User: My target is the Crinkler effector protein N-terminal domain-containing protein from Boletales, possibly just one domain of it. Where does this antibody Fv sit on it?

Target: METLTLNCWVRAQDVSGIFEINISKSMTVGALKKAIKNKQPATFHDIDASRLSLYKPREPVAEPHEENLSNIVLSELGEPLPPLRKLSDLFTAAPPETHIHIIVGMYIAATIIACSYH

Starting Fv: VH: EVQLVESGGGLVQPGGSLRLSCAASGYSFIFYATNWVRQAPGKGLEWVGWIIANLDKSTYAADFKRRFTFSLDTSKSTAYLQMNSLRAEDTAVYYCAKNKDPEPEKFHALAVWGQGTLVTVSS VL: DIQMTQSPSSLSASVGDRVTITCSASQDISKNLNWYQQKPGKAPKVLIYFADNLESGVPSRFSGSGSGTDFTLTISSLQPEDFATYYCQQGYNEPFTFGQGTKVEIK

Backbone model:
Amino acid sequence: METLTLNCWVRAQDVSGIFEINISKSMTVGALKKAIKNKQPATFHDIDASRLSLYKPREPVAEPHEENLSNIVLSELGEPLPPLRKLSDLFTAAPPETHIHIIVGMYIAATIIACSYH
Amino acid sequence: EVQLVESGGGLVQPGGSLRLSCAASGYSFIFYATNWVRQAPGKGLEWVGWIIANLDKSTYAADFKRRFTFSLDTSKSTAYLQMNSLRAEDTAVYYCAKNKDPEPEKFHALAVWGQGTLVTVSS
Amino acid sequence: DIQMTQSPSSLSASVGDRVTITCSASQDISKNLNWYQQKPGKAPKVLIYFADNLESGVPSRFSGSGSGTDFTLTISSLQPEDFATYYCQQGYNEPFTFGQGTKVEIK
């Protein structure tokens, strides 16, 4: 059984909120959402795991994390990871240990709000 | 226990500035919109705008766009309303309020309100 | 901006009366309409969301109906504690505007 250590950050939290998840590569993105909620029960206590949106930055976010996370634009992260996608499909090699691999948010259709403005 | 507490109201002269605070507790602050609503004495409710940390989004009603600024301190679960170039007509009780659901397009109801803080703009 | 017009502006009614308050939107807002109660000196409190859903803890004598542009809040049997001002609010488009309010006085 091959495992990943994924460094996660909940968008809009301070960098002291970075946390790691150990999970099997054979698990899905949906399983990762559950693991994230279980790791941070106070942060997500009124949010179902299925409502989380997970983003994999094109480049893992290097140190210094405070500066580099502050530069992330949500619209540039692309689409949320599909819940049924296997982690082995997303991480073919061991990710860099000092980098942020997963950004956690709730995908709300901000483009619908923007488009409804005329 | 979901709670919002406004503070920072007071007496200020026309042209002055004031910063209001909205301290939130009991919910996942960064996922829910924080709304600002004001009520002039004896008058109705007026939506000032909202800010949503997780979406990096803020919107102001047109009358406030140039003079009012929203900000957040997510480590303290606190929203701020910076008011500049204050006028007598800005005299009101200012409330902060939490959206019912973290998907604001679906439910724009203001489920939990603070007690309000009074701003008086007078010479 | 979507204008919200409430009727009546005020009313007086007796305990036990059925009270009806209406709210009209300047355009179709589907069911994106909320109702709030505000007692003197207090913050508003949500009663009804999405036109006809009763908020948890709100007495069942309150109900909402409507879709499109015309909406109604009904109090089936007015109680002394229902003395308040009632506001509608559209949740369809920013800015999320309120009606001007309806003051309910109990005699």

Reply: The site is mostly loops, around target Trp9 to Asp14, Ala42 to Ile47 and Val104 to Ala110, plus helical Arg51 and neighboring Leu52. All structures and outcomes here are predicted, not measured. Numbering is sequential along each chain, with no antibody scheme.

User: Rate VH alanine 53 to proline with VH proline 104 to arginine.

Reply: Very harmful to predicted binding. VH Ala53 only grazes target Ala12 and VH Pro104 has no stable partner, yet the mutant cannot be placed reliably. The contacts do not explain this; adding and removing prolines may reshape the loops.

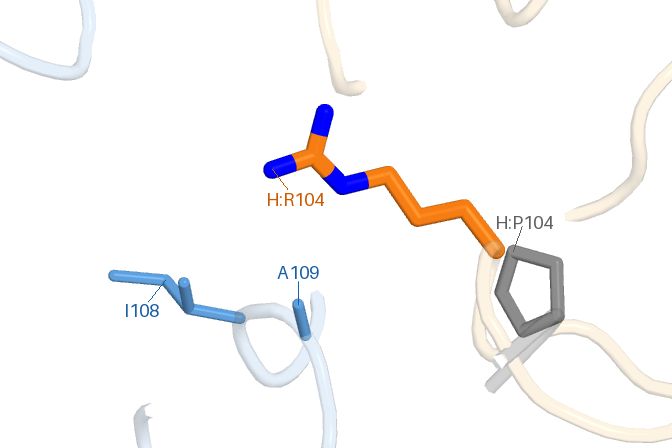
VH proline 104 to arginine, with the old side chain gray, the new one orange, and target Ile108 and Ala109 blue. Here and below, any dashes link polar atoms that lie close in one sampled model; some don't hold up in repeat predictions, and the text doesn't count them.

User: Does VH glutamate 103 to proline with VH proline 104 to aspartate keep, gain or lose binding?

Reply: It is expected to lose binding. VH Glu103 in CDR-H3 forms a salt bridge with target Arg51, which proline cannot make. No dependable complex emerges, and either substitution could be responsible.

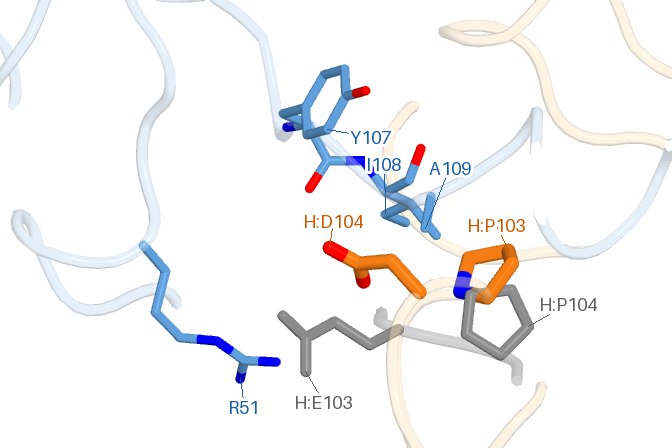
VH Pro103 and Asp104 overlaid on the earlier pose, with target Arg51 and Tyr107.

User: Would VH asparagine 99 to serine, proline 102 to aspartate and glutamate 105 to lysine, plus VL lysine 31 to asparagine, outcompete the baseline?

Reply: No, it is predicted to lose badly, with no clear placement. Of these residues, only VH Pro102 makes firm contact, against target Arg51 and Met106. Aspartate may suit that methionine poorly, though the substitutions cannot be separated.

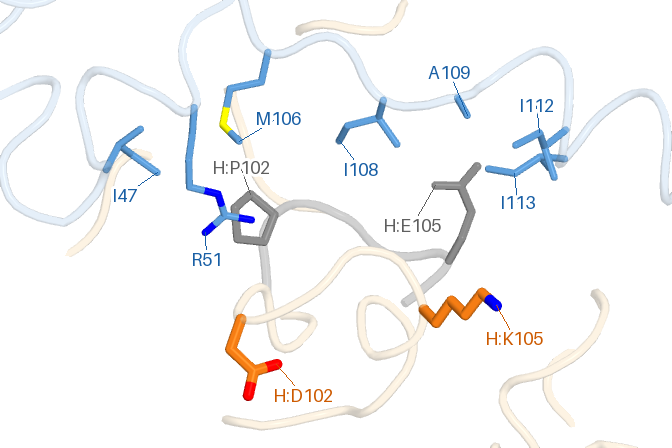
VH Asp102 and Lys105 overlaid on the earlier pose, with target Arg51, Met106 and Ile112.

User: How do you rate VH aspartate 101 to glutamate with VH proline 102 to glycine?

Reply: Most likely very harmful; the modelled position becomes uncertain. VH Asp101 pairs with the charge of target Arg51, while VH Pro102 rests on that arginine and target Met106. A longer acid beside a flexible glycine may spoil this geometry.

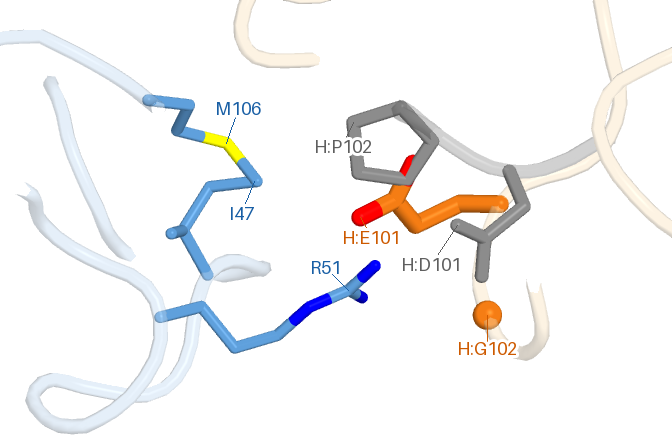
VH Glu101 and Gly102 overlaid on the earlier pose, with target Arg51 and Met106.

User: What happens to binding with VH tyrosine 27 to serine and VH glutamate 103 to tryptophan?

Reply: A large loss is predicted. VH Tyr27 only brushes target His45 and Asp46, and tryptophan cannot keep the salt bridge from VH Glu103 to target Arg51. Its bulk may also interfere, but there is no trustworthy structure to check.

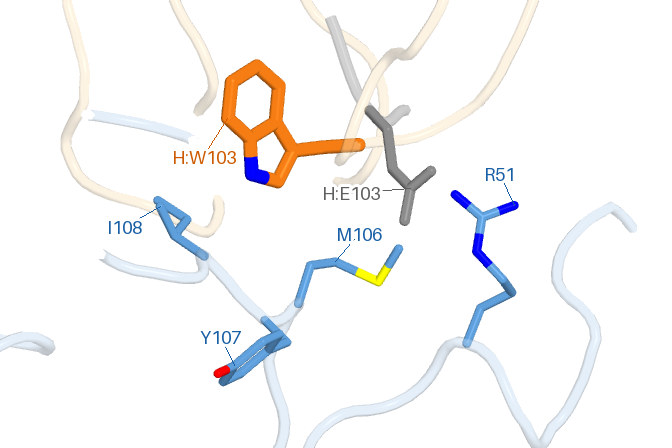
VH glutamate 103 to tryptophan, with target Arg51, Met106 and Tyr107.

User: Would VH leucine 55 to isoleucine with VH proline 104 to threonine beat the baseline?

Reply: No, it is expected to fall far behind and finds no settled position. VH Leu55 lies against target Ile108. Branching nearer the backbone might disturb that fit, or losing the proline might loosen CDR-H3.

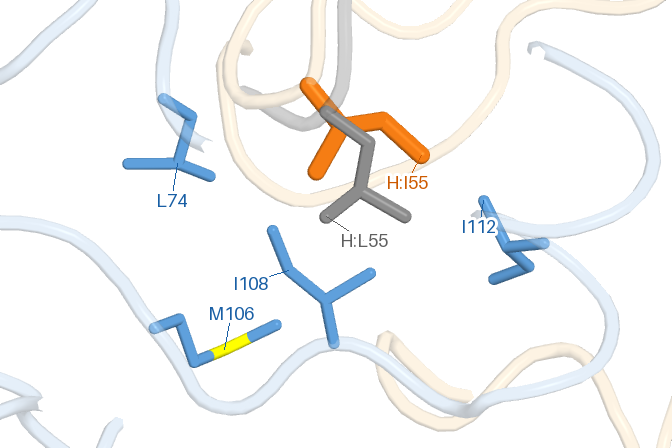
VH leucine 55 to isoleucine, with target Met106, Ile108 and Ile112.

User: Rate VH phenylalanine 31 to asparagine with VH tyrosine 32 to valine.

Reply: Strongly harmful, by prediction, with no convincing complex. VH Phe31 nestles among target Phe44, Ile47, Gly105 and Met106, and VH Tyr32 also covers that isoleucine. Smaller replacements, one of them polar, probably leave this hydrophobic patch poorly filled.

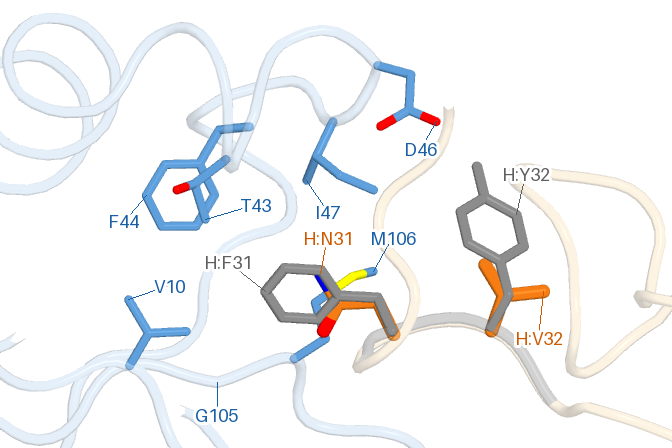
VH Asn31 and Val32 overlaid on the earlier pose, with target Phe44, Ile47 and Met106.

User: Is binding kept, gained or lost with VH aspartate 56 to tyrosine and VH glutamate 105 to asparagine?

Reply: A gain is predicted, and this mutant becomes the baseline. VH Asp56 forms a salt bridge with target Arg11. Tyrosine instead lies against target Arg11, Ala12 and Leu74 and hydrogen-bonds to the Ala12 backbone, while VH Asn54 gains a hydrogen bond to that arginine. VH residue 105 only skims the target before and after, so the tyrosine seems the likelier contributor, though it is not tested alone.

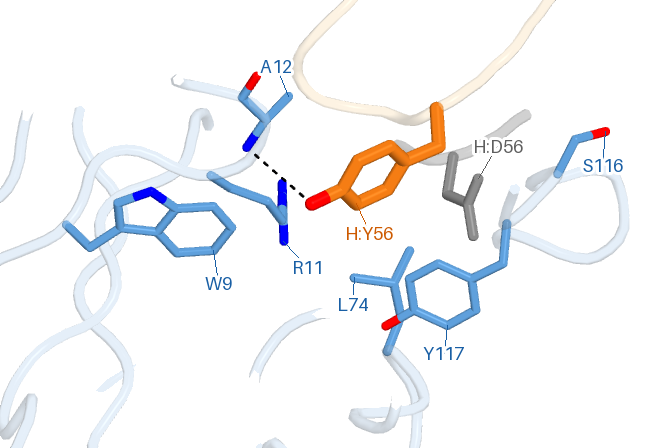
VH aspartate 56 to tyrosine, with target Arg11, Ala12 and Leu74.

User: Would VH asparagine 54 to methionine, lysine 100 to threonine and glutamate 103 to asparagine, plus VL asparagine 53 to lysine, outcompete that baseline?

Reply: Yes, by a wide predicted margin, and all four carry forward. VH Met54 gives up asparagine's side-chain hydrogen bonds but keeps the backbone bond to target Arg11, and its flexible nonpolar chain settles against target Arg11, Gly105, Met106 and Ile108. VH Glu103, by now only lightly touching target Arg51 and Tyr107, gives way to an asparagine resting on that tyrosine, as VH Pro104 now does too.

Elsewhere, VH Phe31 reaches target Leu52, VH Pro102 leaves target Ile47, and VH Lys106 no longer sits near the like charge of target Arg51. VH residue 100 and VL residue 53 have no lasting contact either way. Broader packing and less repulsion may together explain the gain.

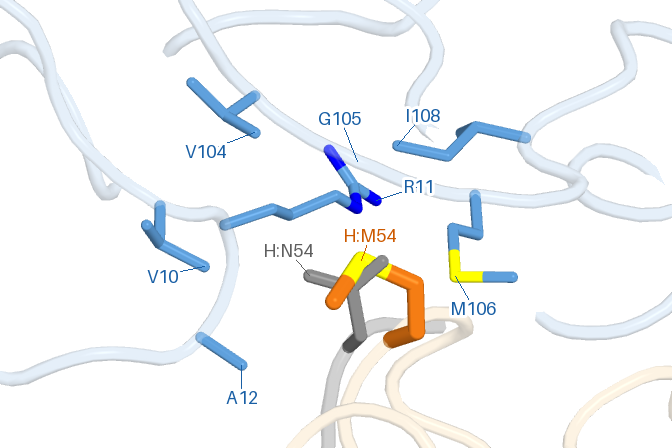
VH asparagine 54 to methionine, with target Arg11, Gly105, Met106 and Ile108.

User: Rate VH glycine 26 to arginine with VH tyrosine 56 to isoleucine.

Reply: Very harmful to computed binding. VH Ile56 still meets target Arg11 but loses the packing and backbone hydrogen bond at target Ala12. VH Arg26 finds no partner, where glycine grazes target His45. Losing the hold on that alanine is a plausible cause, though replacing the glycine may also matter.

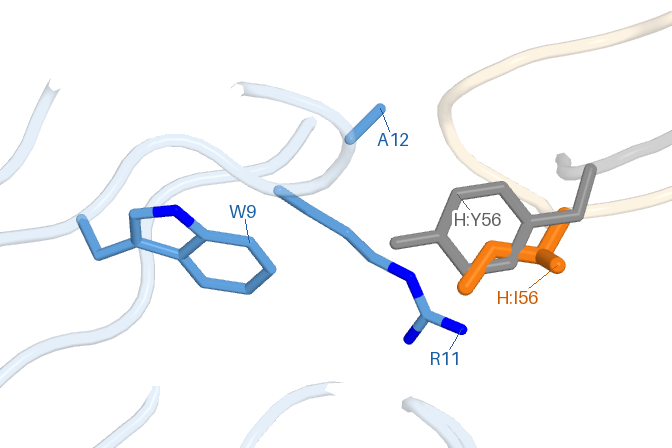
VH tyrosine 56 to isoleucine, with target Trp9, Arg11 and Ala12.

User: Does VH isoleucine 30 to tryptophan with VH leucine 55 to tyrosine keep, gain or lose binding?

Reply: It is expected to lose a great deal. VH Ile30 fits against target Val10, Ala12 and Gln13, while VH Leu55 now just brushes target Tyr107, Ile112 and Ile113. Large rings may crowd the interface, although the mutant's arrangement is unresolved.

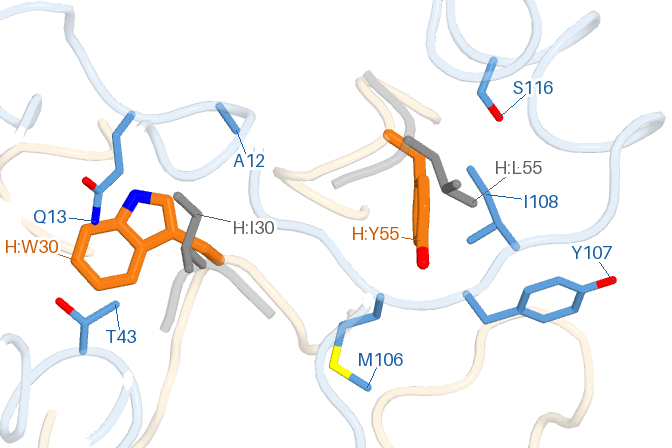
The substituted VH Trp30 and Tyr55, with target Ala12, Gln13 and Tyr107.

User: Would VH glycine 26 to threonine, phenylalanine 31 to leucine, leucine 55 to arginine and tyrosine 56 to tryptophan outcompete the baseline?

Reply: No, it is predicted to trail badly, without a reliable placement. It replaces both the VH Phe31 ring in the target's hydrophobic patch and VH Tyr56, which bonds to target Ala12. Either could matter, as could the other substitutions.

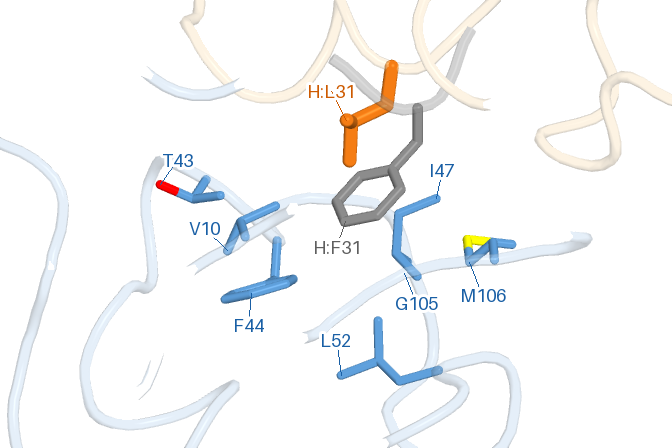
VH phenylalanine 31 to leucine overlaid on the earlier pose, with target Val10, Phe44 and Leu52.

User: Rate VH serine 28 to glutamine, alanine 53 to methionine, methionine 54 to isoleucine and tyrosine 56 to asparagine.

Reply: Most likely very harmful, with no well-defined complex predicted. The small VH Ser28 hydrogen-bonds to the target backbone at Thr43, His45 and Asp46, and to that aspartate's side chain. Glutamine may be too long for this, and the packing of VH Met54 and Tyr56 around target Arg11 is probably disturbed too.

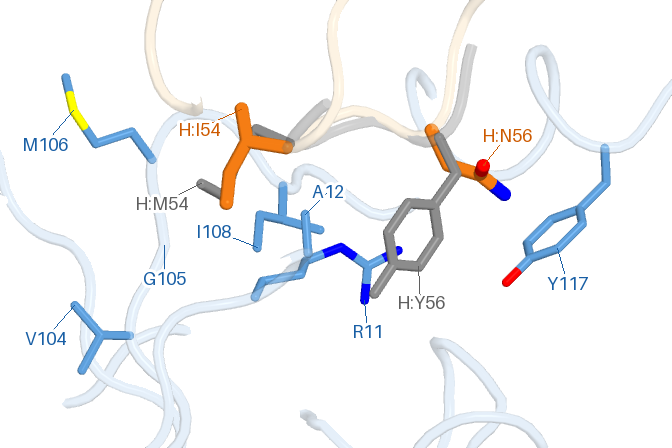
VH Ile54 and Asn56 overlaid on the earlier pose, with target Arg11, Ala12 and Met106.

User: How does binding fare with VH proline 102 to threonine and VH proline 104 to aspartate?

Reply: A steep loss is expected. VH Pro102 leans on target Arg51 and Met106, and VH Pro104 on target Tyr107. The new contacts are uncertain, but polar replacements plausibly cost both ring packing and loop stiffness.

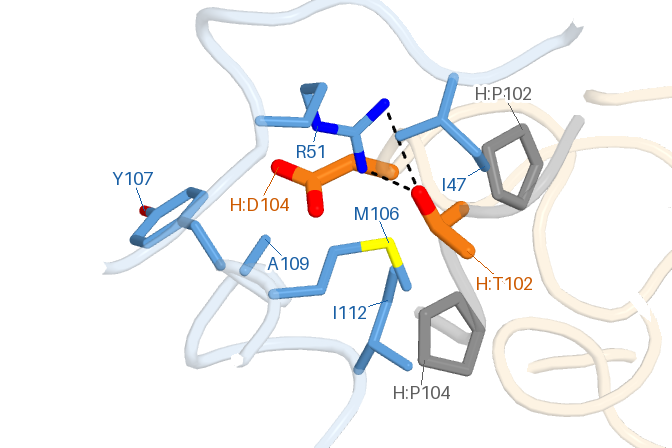
The substituted VH Thr102 and Asp104, with target Arg51, Met106 and Tyr107.

User: Would VH serine 28 to arginine, tyrosine 56 to glutamine, lysine 57 to arginine and proline 104 to methionine beat the baseline?

Reply: No, it is predicted to lose heavily and cannot be positioned with confidence. VH Lys57 has no regular partner, but VH Ser28, Tyr56 and Pro104 hold target Asp46, Ala12 and Tyr107 respectively, so several parts of the interface may suffer at once.

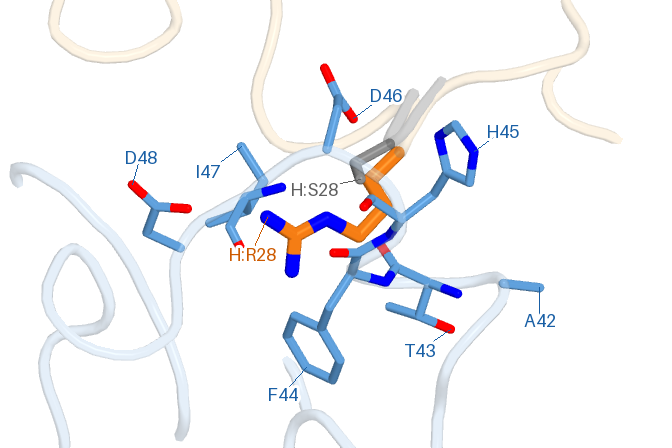
VH serine 28 to arginine overlaid on the earlier pose, with target Thr43, His45 and Asp46.

User: Rate VH alanine 109 to glycine with VL lysine 31 to asparagine.

Reply: Beneficial, by prediction, and both join the baseline. Neither position steadily touches the target before or after, so contacts do not explain the gain. An indirect effect on loop shape is possible.

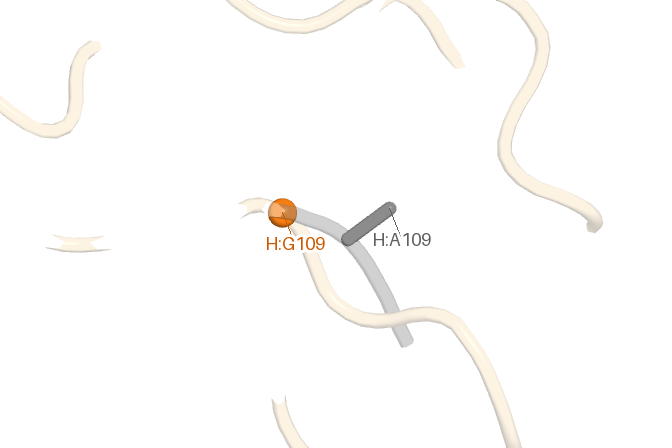
VH alanine 109 to glycine, with no target residue close enough to draw.

User: Is binding kept, gained or lost with VH phenylalanine 31 to leucine and VH alanine 53 to valine?

Reply: A large loss is predicted. VH Leu31 keeps target Phe44, Ile47 and Met106 but no longer reaches target Val10, Leu52 or Gly105. Packing also disappears between VH Ser28 and target Ile47, and between VH Pro104 and target Tyr107. VH Val53 grazes target Ala12 just as alanine does, which points toward the missing ring without isolating it.

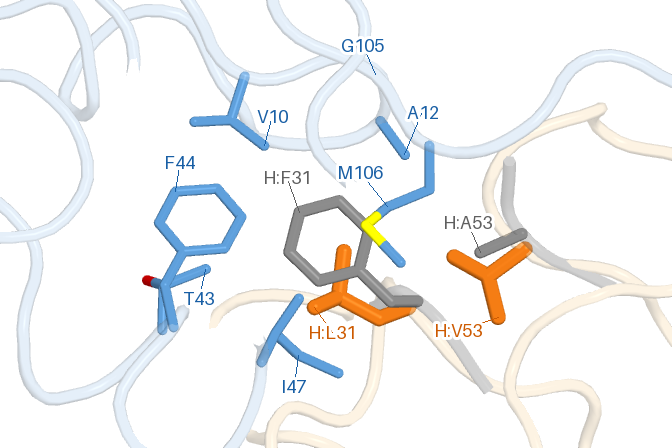
The substituted VH Leu31 and Val53, with target Val10, Ala12, Phe44 and Ile47.

User: Which design comes out best, and what does this target want from a binder?

Reply: The best carries VH Met54, Tyr56, Thr100, Asn103, Asn105 and Gly109 with VL Asn31 and Lys53, and is predicted to bind far better than the start, with a confidently modelled interface.

Final Fv: VH: EVQLVESGGGLVQPGGSLRLSCAASGYSFIFYATNWVRQAPGKGLEWVGWIIAMLYKSTYAADFKRRFTFSLDTSKSTAYLQMNSLRAEDTAVYYCAKNTDPNPNKFHGLAVWGQGTLVTVSS VL: DIQMTQSPSSLSASVGDRVTITCSASQDISNNLNWYQQKPGKAPKVLIYFADKLESGVPSRFSGSGSGTDFTLTISSLQPEDFATYYCQQGYNEPFTFGQGTKVEIK

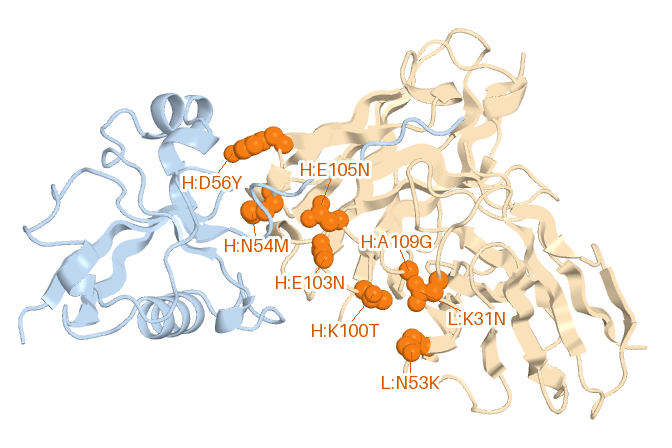
The final complex, with the target pale blue, the binder pale orange and side chains that differ from the start as orange spheres.

The predictions favor an interface carried by VH. In CDR-H1, they favor small, polar Ser28 for the target loop around Asp46, aliphatic VH Ile30 against target Ala12, aromatic VH Phe31 in the hydrophobic patch, and VH Tyr32 over target Asp46 and Ile47. In CDR-H2, they favor nonpolar Met54 and Leu55 against target Ile108, and VH Tyr56 to combine packing with a hydrogen bond to the target Ala12 backbone. In CDR-H3, they favor acidic Asp101 for target Arg51, rigid VH Pro102 and Pro104 against target Met106 and Tyr107, and neutral VH Asn103 between them.

They disfavor mutants that shrink VH Phe31, enlarge VH Ser28, Ile30 or Ala53, or replace VH Tyr56 or either CDR-H3 proline. Since every mutant combines substitutions, each preference at a single position remains an inference.